# Weighing mutations in an antibody against mouse cystatin-11

Target, cystatin-11 from Mus musculus: KTFIRIEEVSALESSVKETLEYVTDEYNKKSEDLYNFRILRILKIMKQVTGHLEYHITVEMQRTTCLKTETSLCDIQKGELHKKIQCYFSVYAIPWVEVFKILKKNCTDIS

Starting antibody Fv: VH: QITLKESGPTLVKPTQTLTLTCTFSGFSLATRGMHVSWIRQPPGKALEWLALIWSDGGQENNPSLKSRLTVTKDTSKNQVVLTMTNMDPVDTATYYCARFSHRDKMFYWGQGTLVTVSS VL: DIQMTQSPSSLSTSVGDRVTITCRASQGIENMLAWYQQKPGKAPKLLIYEATSLQSGVASRFSGSGSGTDFTFTISSLQPEDVATYFCQQLLSYPTTFGQGTKLEIK

This is the structural model for those sequences.
């Protein structure tokens, strides 16, 4: 018998920060866009504990001026290159040993 | 080559506070995603995880010892410091600092330091 | 906390023999189990990670199997230098926990 515990958590928690960095890096790595995206607003983060830890992350991301291989903080695109997306990620996480896996991703253009 | 080395007193009297330092070589504690654990092993007994400090300085402590433990990080000295209050003879153990990373397939342990708690 | 029950607590056998040590987790830990060798006065040395994967530089006589709750560590042919204490560590659930160890000796 496994109880499911689910609760909303803050992006200030260290394990959540690690997870947000992972999803950003992974999104940009897999994306076919020329530019990197950056999380600008966190809508909701849920922590789900069963036999393992999952995070359910809903964020707004925007296209930046940095090309895909850059990881530094970059300005947000303006004008015709502006793009804003809302993404949901379900993430299997073992942050203390640096294991992360996106289980589900759903992103929609909200520009 | 990455190494971790524990330093601190080897004998502590009951009720005193233990302070141990873990010094990293060959790698920077300022690196993103770098987190460090403290683990102890009482003589003849299983290893027990004590605490973890995250790369951003946040800490997580073993709930059974939470109020007695503080872990801090000094990135300029490449050091992590464990403080454990109200020591008791049952706390006699070899203390290790360690880093576990499945991503990097790297499990580093310090050499360990034996701390004896006795009058 | 996830309890790790390791057996046997000690084992005495001969050079060339096959050695089997088991760990049982109190709840499922998938494949997030590591096996270590620890010699007296020394830090633990990782042998096996993710239950079955041999760490780089570790002799092929060491192996691991299992998933979920039941895990087995094997030395296919015991060598004199393998005299040590062996233990498992689960890394799925915080806090990480360890088996109590198996002291391995040669008759």

The site combined a helical stretch of the target, from Ser14 to Asp25, with a largely hydrophobic strand-and-loop patch from Tyr92 to Val99 and the nearby His52. Below, antibody residues are marked heavy or light, and all others belong to the target. Numbering is sequential along each chain. All structures and binding changes were computed, not measured.

## Candidate 1

For heavy His102→Ser with light Met32→Phe, the prediction was probably worse binding than the start. Heavy Ser102, in CDR-H3, kept the backbone hydrogen bond to Val97 but no longer reached Val99. Light Phe32, in CDR-L1, picked up Val99, apparently without compensating.

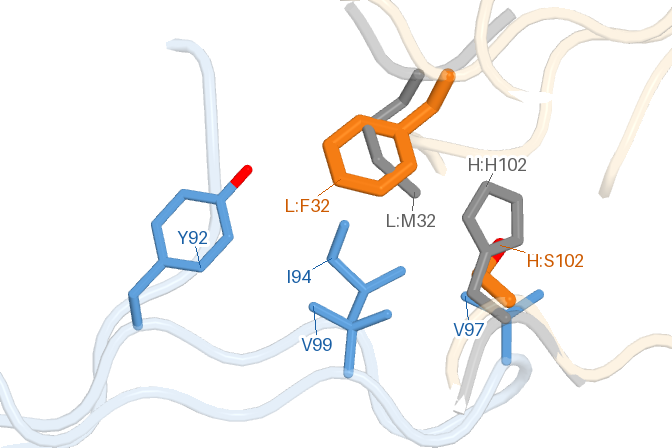
Light Met32→Phe and heavy His102→Ser near target Ile94, Val97 and Val99, with old side chains gray, new ones orange and target residues blue. These views use one predicted model apiece and draw its polar contacts as dashes; a bond that most other predictions lack is treated as absent in the text.

## Candidate 2

With heavy Trp54→Arg and heavy Phe100→Val, the antibody was predicted to bind more loosely than the start. The CDR-H2 tryptophan had spanned the helix and the Pro95–Trp96 loop. Arginine formed a salt bridge with Glu18 but let go of Ser15 and the loop, plausibly a poor trade. Heavy position 100 stayed peripheral.

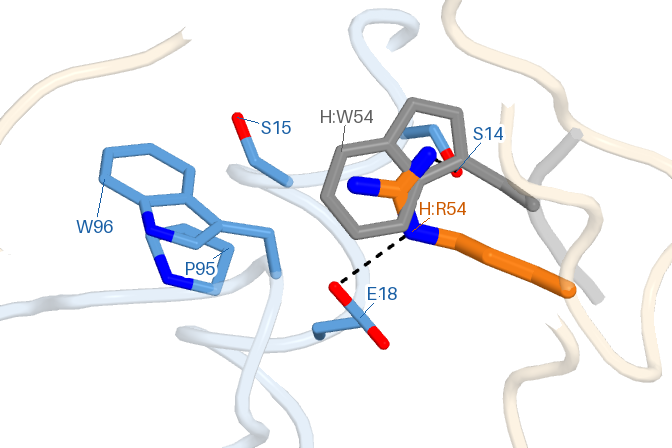
Heavy Trp54→Arg near target Ser14, Glu18 and Trp96.

## Candidate 3

Together, light Glu30→Tyr and light Tyr94→Glu left predicted affinity about unchanged. Light position 30 moved its hydrogen bond and packing from Tyr92 to His52, perhaps an even exchange, while light Glu94 still lay against Trp96. The starting design was kept.

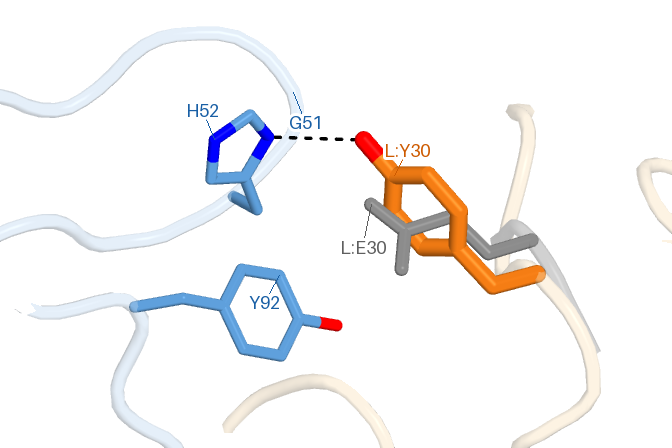
Light Glu30→Tyr near target His52 and Tyr92.

## Candidate 4

The variant with heavy Trp54→Tyr and heavy His102→Gln was modelled as about as good a binder as the start, which stayed in place. The smaller ring retained Ser14, Ser15 and Pro95, though not Glu18 or Trp96. Glutamine, unlike serine, reached both Val97 and Val99.

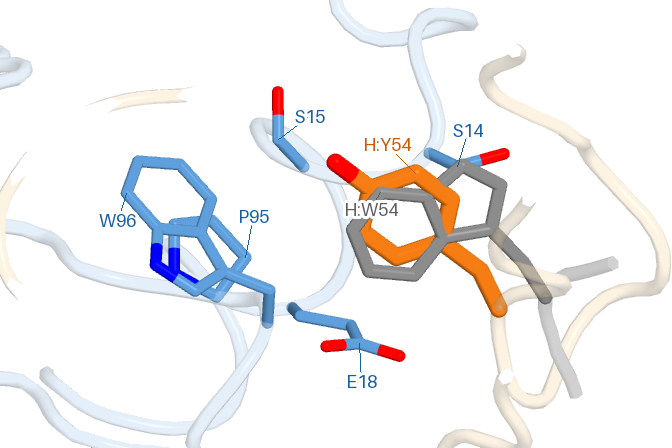
Heavy Trp54→Tyr near target Ser14, Ser15 and Pro95.

## Candidate 5

The heavy Phe100→Glu, light Tyr94→Leu mutant was expected to bind more avidly, and became the best design so far. Heavy position 100 still only grazed Trp96 and Val97, and light position 94, in CDR-L3, still rested on Trp96. Leucine may have fitted that indole ring better, but the unchanged contacts did not explain the gain.

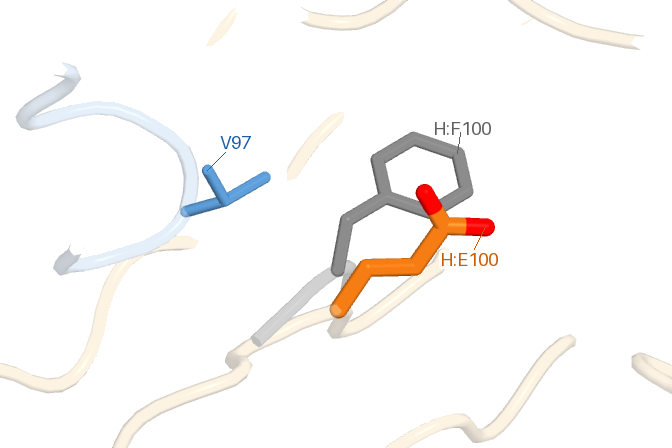
Heavy Phe100→Glu near target Val97.

## Candidate 6

Computation for heavy Arg103→Lys with light Leu92→Ile gave slightly tighter binding, and both were carried forward. Lysine preserved a positive charge against Glu98, while isoleucine kept His52 and lost Ile94. Neither change offered an evident reason for the small gain.

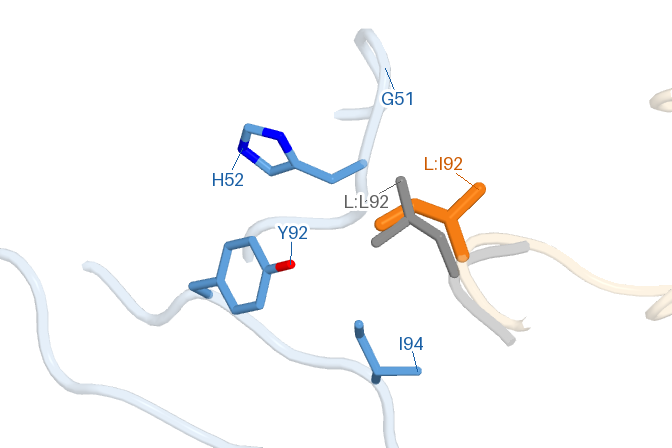
Light Leu92→Ile near target His52 and Ile94.

## Candidate 7

For heavy Arg32→Tyr with heavy Ser101→Leu, the prediction was far worse binding than the best design so far. The CDR-H1 arginine had formed salt bridges with Glu21 and Asp25, and the CDR-H3 serine a hydrogen bond with Glu98. Tyrosine lacks the charge and leucine the hydroxyl, so either loss could have mattered. The mutant could not be placed reliably on the target, leaving its contacts unknown.

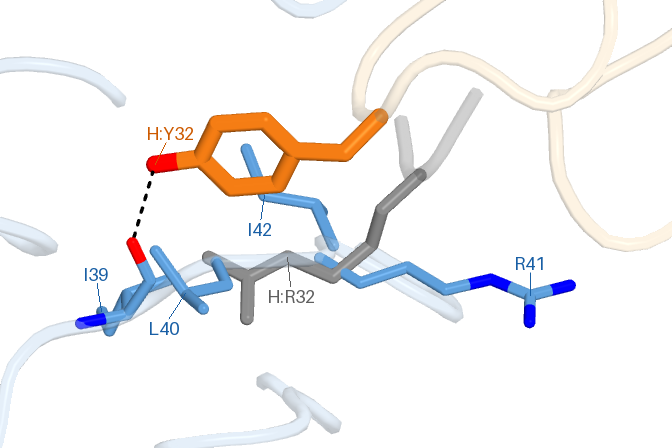
Heavy Arg32→Tyr with target Ile39, Leu40, Arg41 and Ile42, the old binder overlaid on the new pose.

## Candidate 8

With heavy His102→Leu and light Met32→Ile, the antibody was predicted to bind more tightly, making it the best design so far. Heavy Leu102 kept the backbone bond to Val97 and the contacts with both valines, light Ile32 stayed on Ile94, and light Leu91 gained contact with Val97. Branched aliphatic side chains plausibly suited this nonpolar patch, although the two effects were not separated.

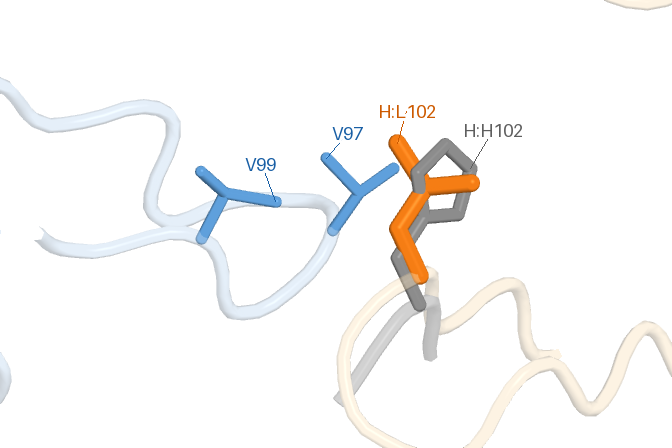
Heavy His102→Leu near target Val97 and Val99.

## Candidate 9

Combining heavy Asp56→Trp and heavy Leu102→Arg sharply decreased predicted affinity relative to candidate 8. Tryptophan touched Ser14 and Lys17 but forfeited the CDR-H2 aspartate's salt bridge to that lysine. Arginine kept the leucine's contacts while bringing a charge beside two valines. Either could have been costly.

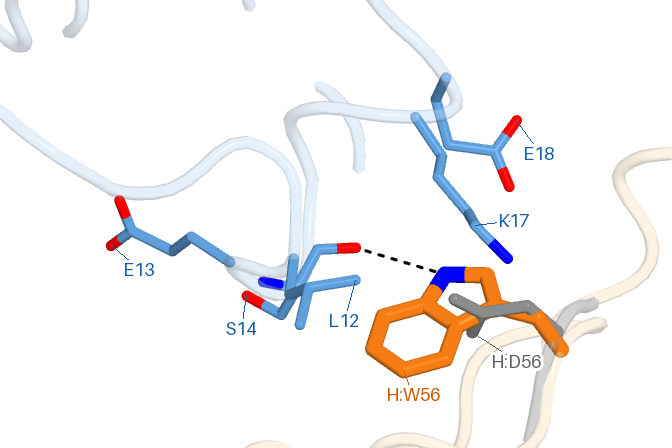
Heavy Asp56→Trp near target Ser14, Lys17 and Glu18.

## Candidate 10

The variant with heavy Trp54→His and heavy Asp56→Gln was modelled as roughly the equal of candidate 8 and was not adopted. Histidine lost Pro95 and Trp96 but hydrogen-bonded to Glu18. Glutamine gave up the Lys17 salt bridge and Ser14 hydrogen bond but bonded to Glu21. The new polar contacts may have offset the losses.

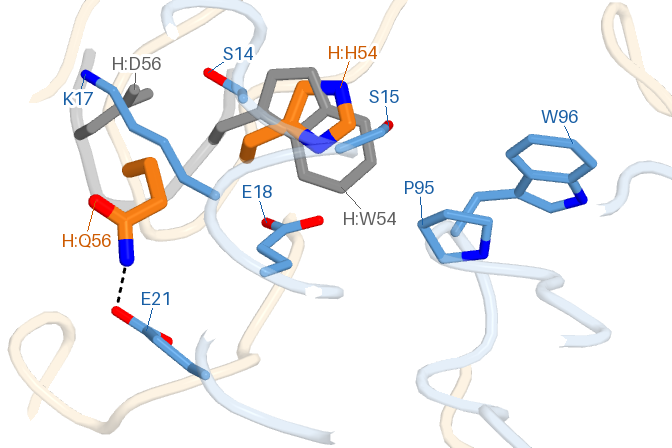
Heavy Trp54→His and heavy Asp56→Gln near target Lys17, Glu18 and Glu21.

## Candidate 11

The heavy Glu100→Val, light Gly28→Ser mutant was expected to bind much like the best design so far, which was retained. Both positions remained at the fringe, the heavy one by Trp96 and Val97, the light one by Gly51. The glutamate's charge therefore seemed dispensable.

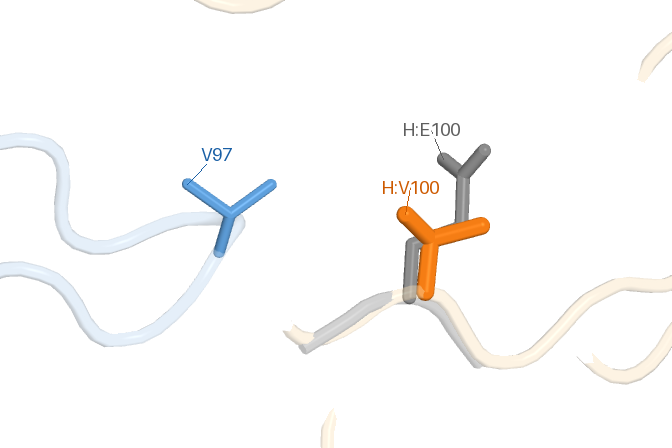
Heavy Glu100→Val near target Val97.

## Candidate 12

Computation for heavy Trp54→Tyr with heavy Glu100→Phe gave essentially unaltered binding, so candidate 8 stood. Tyrosine kept only Ser14 of the tryptophan's partners, a loss the outcome did not reflect. The restored phenylalanine remained marginal, hinting that candidate 5 had owed more to its light-chain mutation.

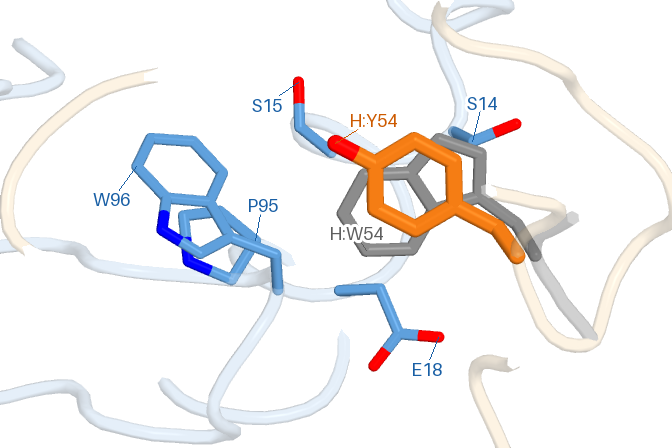
Heavy Trp54→Tyr near target Ser14, Glu18 and Trp96.

## Candidate 13

For heavy Lys103→Arg with light Ile92→Leu, the prediction was no real difference, and neither was kept. Arginine made a salt bridge with Glu98, and leucine regained Ile94. This reversed candidate 6, suggesting little preference within either pair of similar side chains.

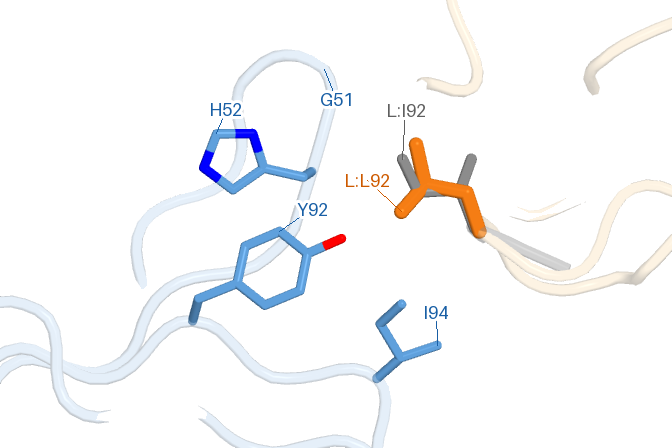
Light Ile92→Leu near target His52 and Ile94.

## Candidate 14

With heavy Leu52→Tyr and heavy Trp54→Leu, the antibody was predicted to bind more loosely than candidate 8. Heavy Tyr52 still met Trp96, while heavy Leu54 reached only Ser14. Tyrosine had lost the same contacts harmlessly in candidate 12, so the cause may have been the missing aromatic ring or the added bulk at heavy position 52.

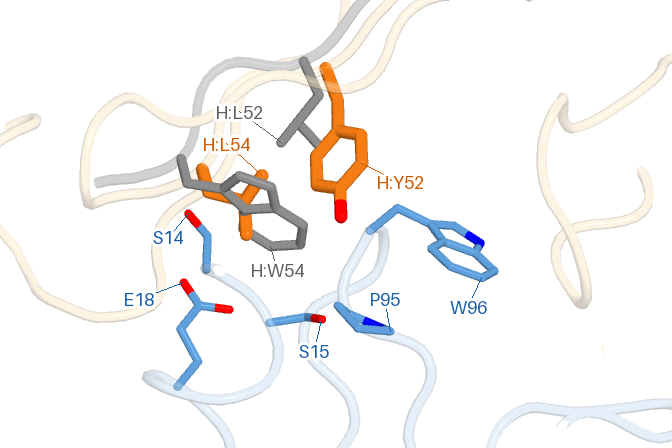
Heavy Trp54→Leu and heavy Leu52→Tyr near target Ser14, Pro95 and Trp96.

## Candidate 15

Introducing heavy Leu102→Met and light Thr96→Met did not appreciably alter predicted affinity, and candidate 8 was retained. Heavy Met102, also nonpolar, reproduced the leucine's contacts with Val97 and Val99. Light Met96 settled against target Trp96, which threonine had only brushed, without evident benefit.

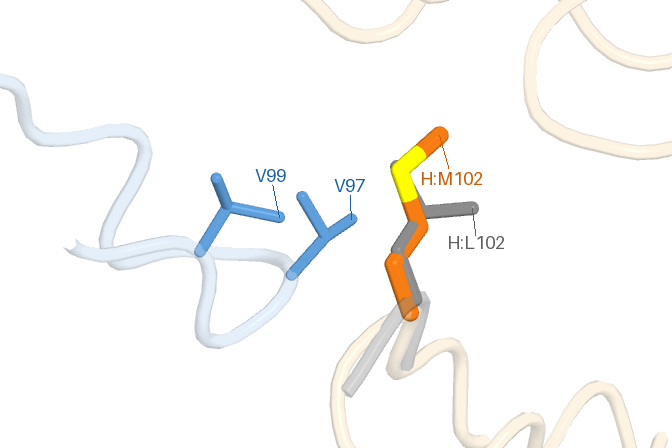
Heavy Leu102→Met near target Val97 and Val99.

## Candidate 16

The variant with heavy Met106→Gln and light Leu94→Tyr was modelled as a worse binder than the best design so far. Tyrosine still contacted Trp96, perhaps less snugly than leucine. Heavy position 106 had no consistent target contact in either form, though an indirect effect on CDR-H3 remained possible.

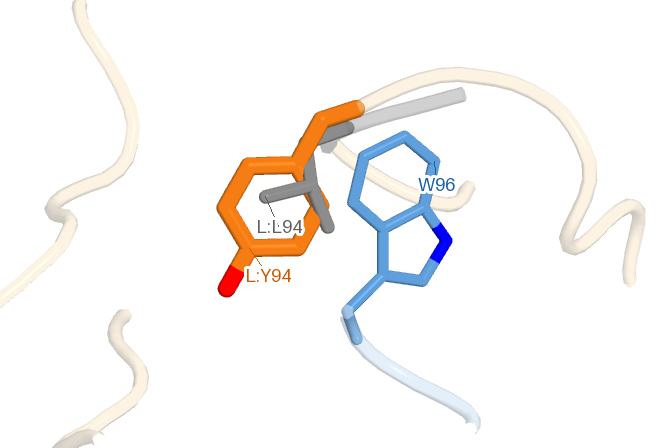
Light Leu94→Tyr near target Trp96.

## Candidate 17

The heavy Trp54→Tyr, light Ile32→Met mutant was expected to bind about as candidate 8 did, and did not replace it. Tyrosine covered Ser14, Ser15 and Pro95 while losing Glu18 and Trp96, and methionine kept Ile94. This tolerance hinted, without proof, that heavy Leu102 had mattered more in candidate 8.

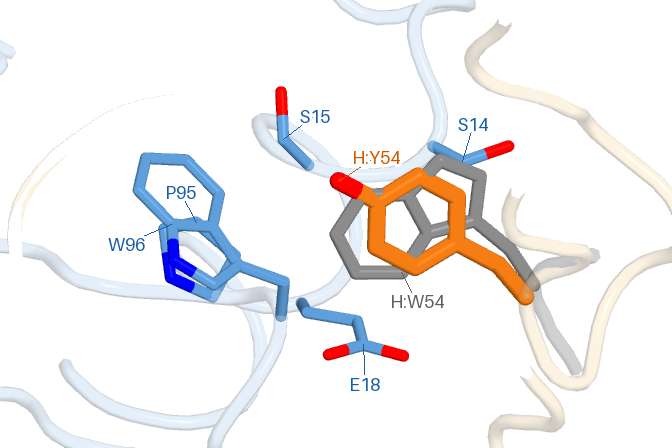
Heavy Trp54→Tyr near target Ser14, Ser15 and Pro95.

## Candidate 18

Computation for light Gly28→Tyr with light Leu94→Trp gave weaker binding than candidate 8. Light position 28 still scarcely reached Gly51, and light position 94 stayed on Trp96. However, light Leu91 lost Val97 and light Glu30 lost its hydrogen bond to His52, suggesting that the added bulk disturbed neighbouring contacts.

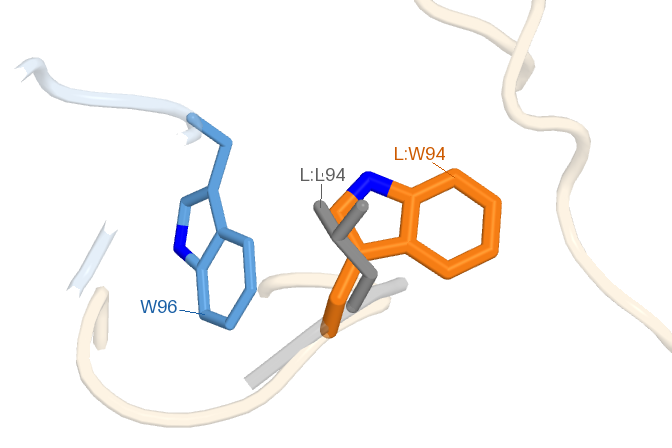
Light Leu94→Trp near target Trp96.

## The best design and what the target wants

Candidate 8 was best overall, with far better predicted binding than the start. It carried heavy Phe100→Glu, His102→Leu and Arg103→Lys, plus light Met32→Ile, Leu92→Ile and Tyr94→Leu.

Its sequence: VH: QITLKESGPTLVKPTQTLTLTCTFSGFSLATRGMHVSWIRQPPGKALEWLALIWSDGGQENNPSLKSRLTVTKDTSKNQVVLTMTNMDPVDTATYYCARESLKDKMFYWGQGTLVTVSS VL: DIQMTQSPSSLSTSVGDRVTITCRASQGIENILAWYQQKPGKAPKLLIYEATSLQSGVASRFSGSGSGTDFTFTISSLQPEDVATYFCQQLISLPTTFGQGTKLEIK

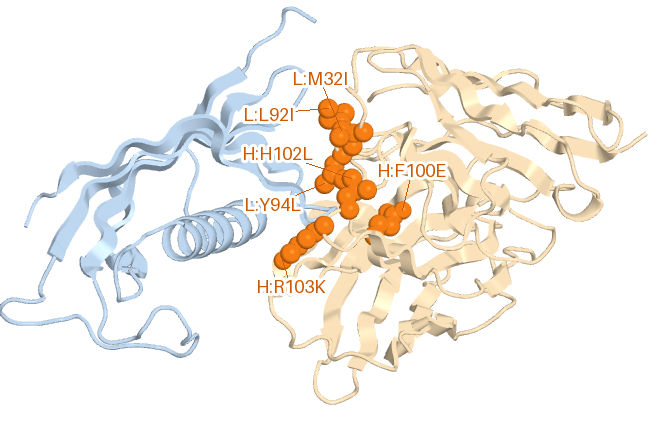
The final complex, with the target pale blue, the antibody pale orange and side chains that differ from the start as orange spheres.

On the hydrophobic patch, the predictions favored medium-sized nonpolar side chains: leucine at light 94 against Trp96, leucine or methionine at heavy 102 against Val97 and Val99, and isoleucine or methionine at light 32 against Ile94. Along the helix they favored an aromatic ring at heavy 54, aspartate or glutamine at heavy 56, and heavy Arg32 facing Glu21 and Asp25. Target Glu98 was met by heavy Arg99, heavy Ser101 and a basic residue at heavy 103, while heavy 100 was permissive.

The predictions argued against large aromatics at light 94 or heavy 56, serine or arginine at heavy 102, arginine or leucine at heavy 54, and replacing heavy Arg32 and Ser101 together. Because the mutations came in pairs, each single-position preference remains an inference.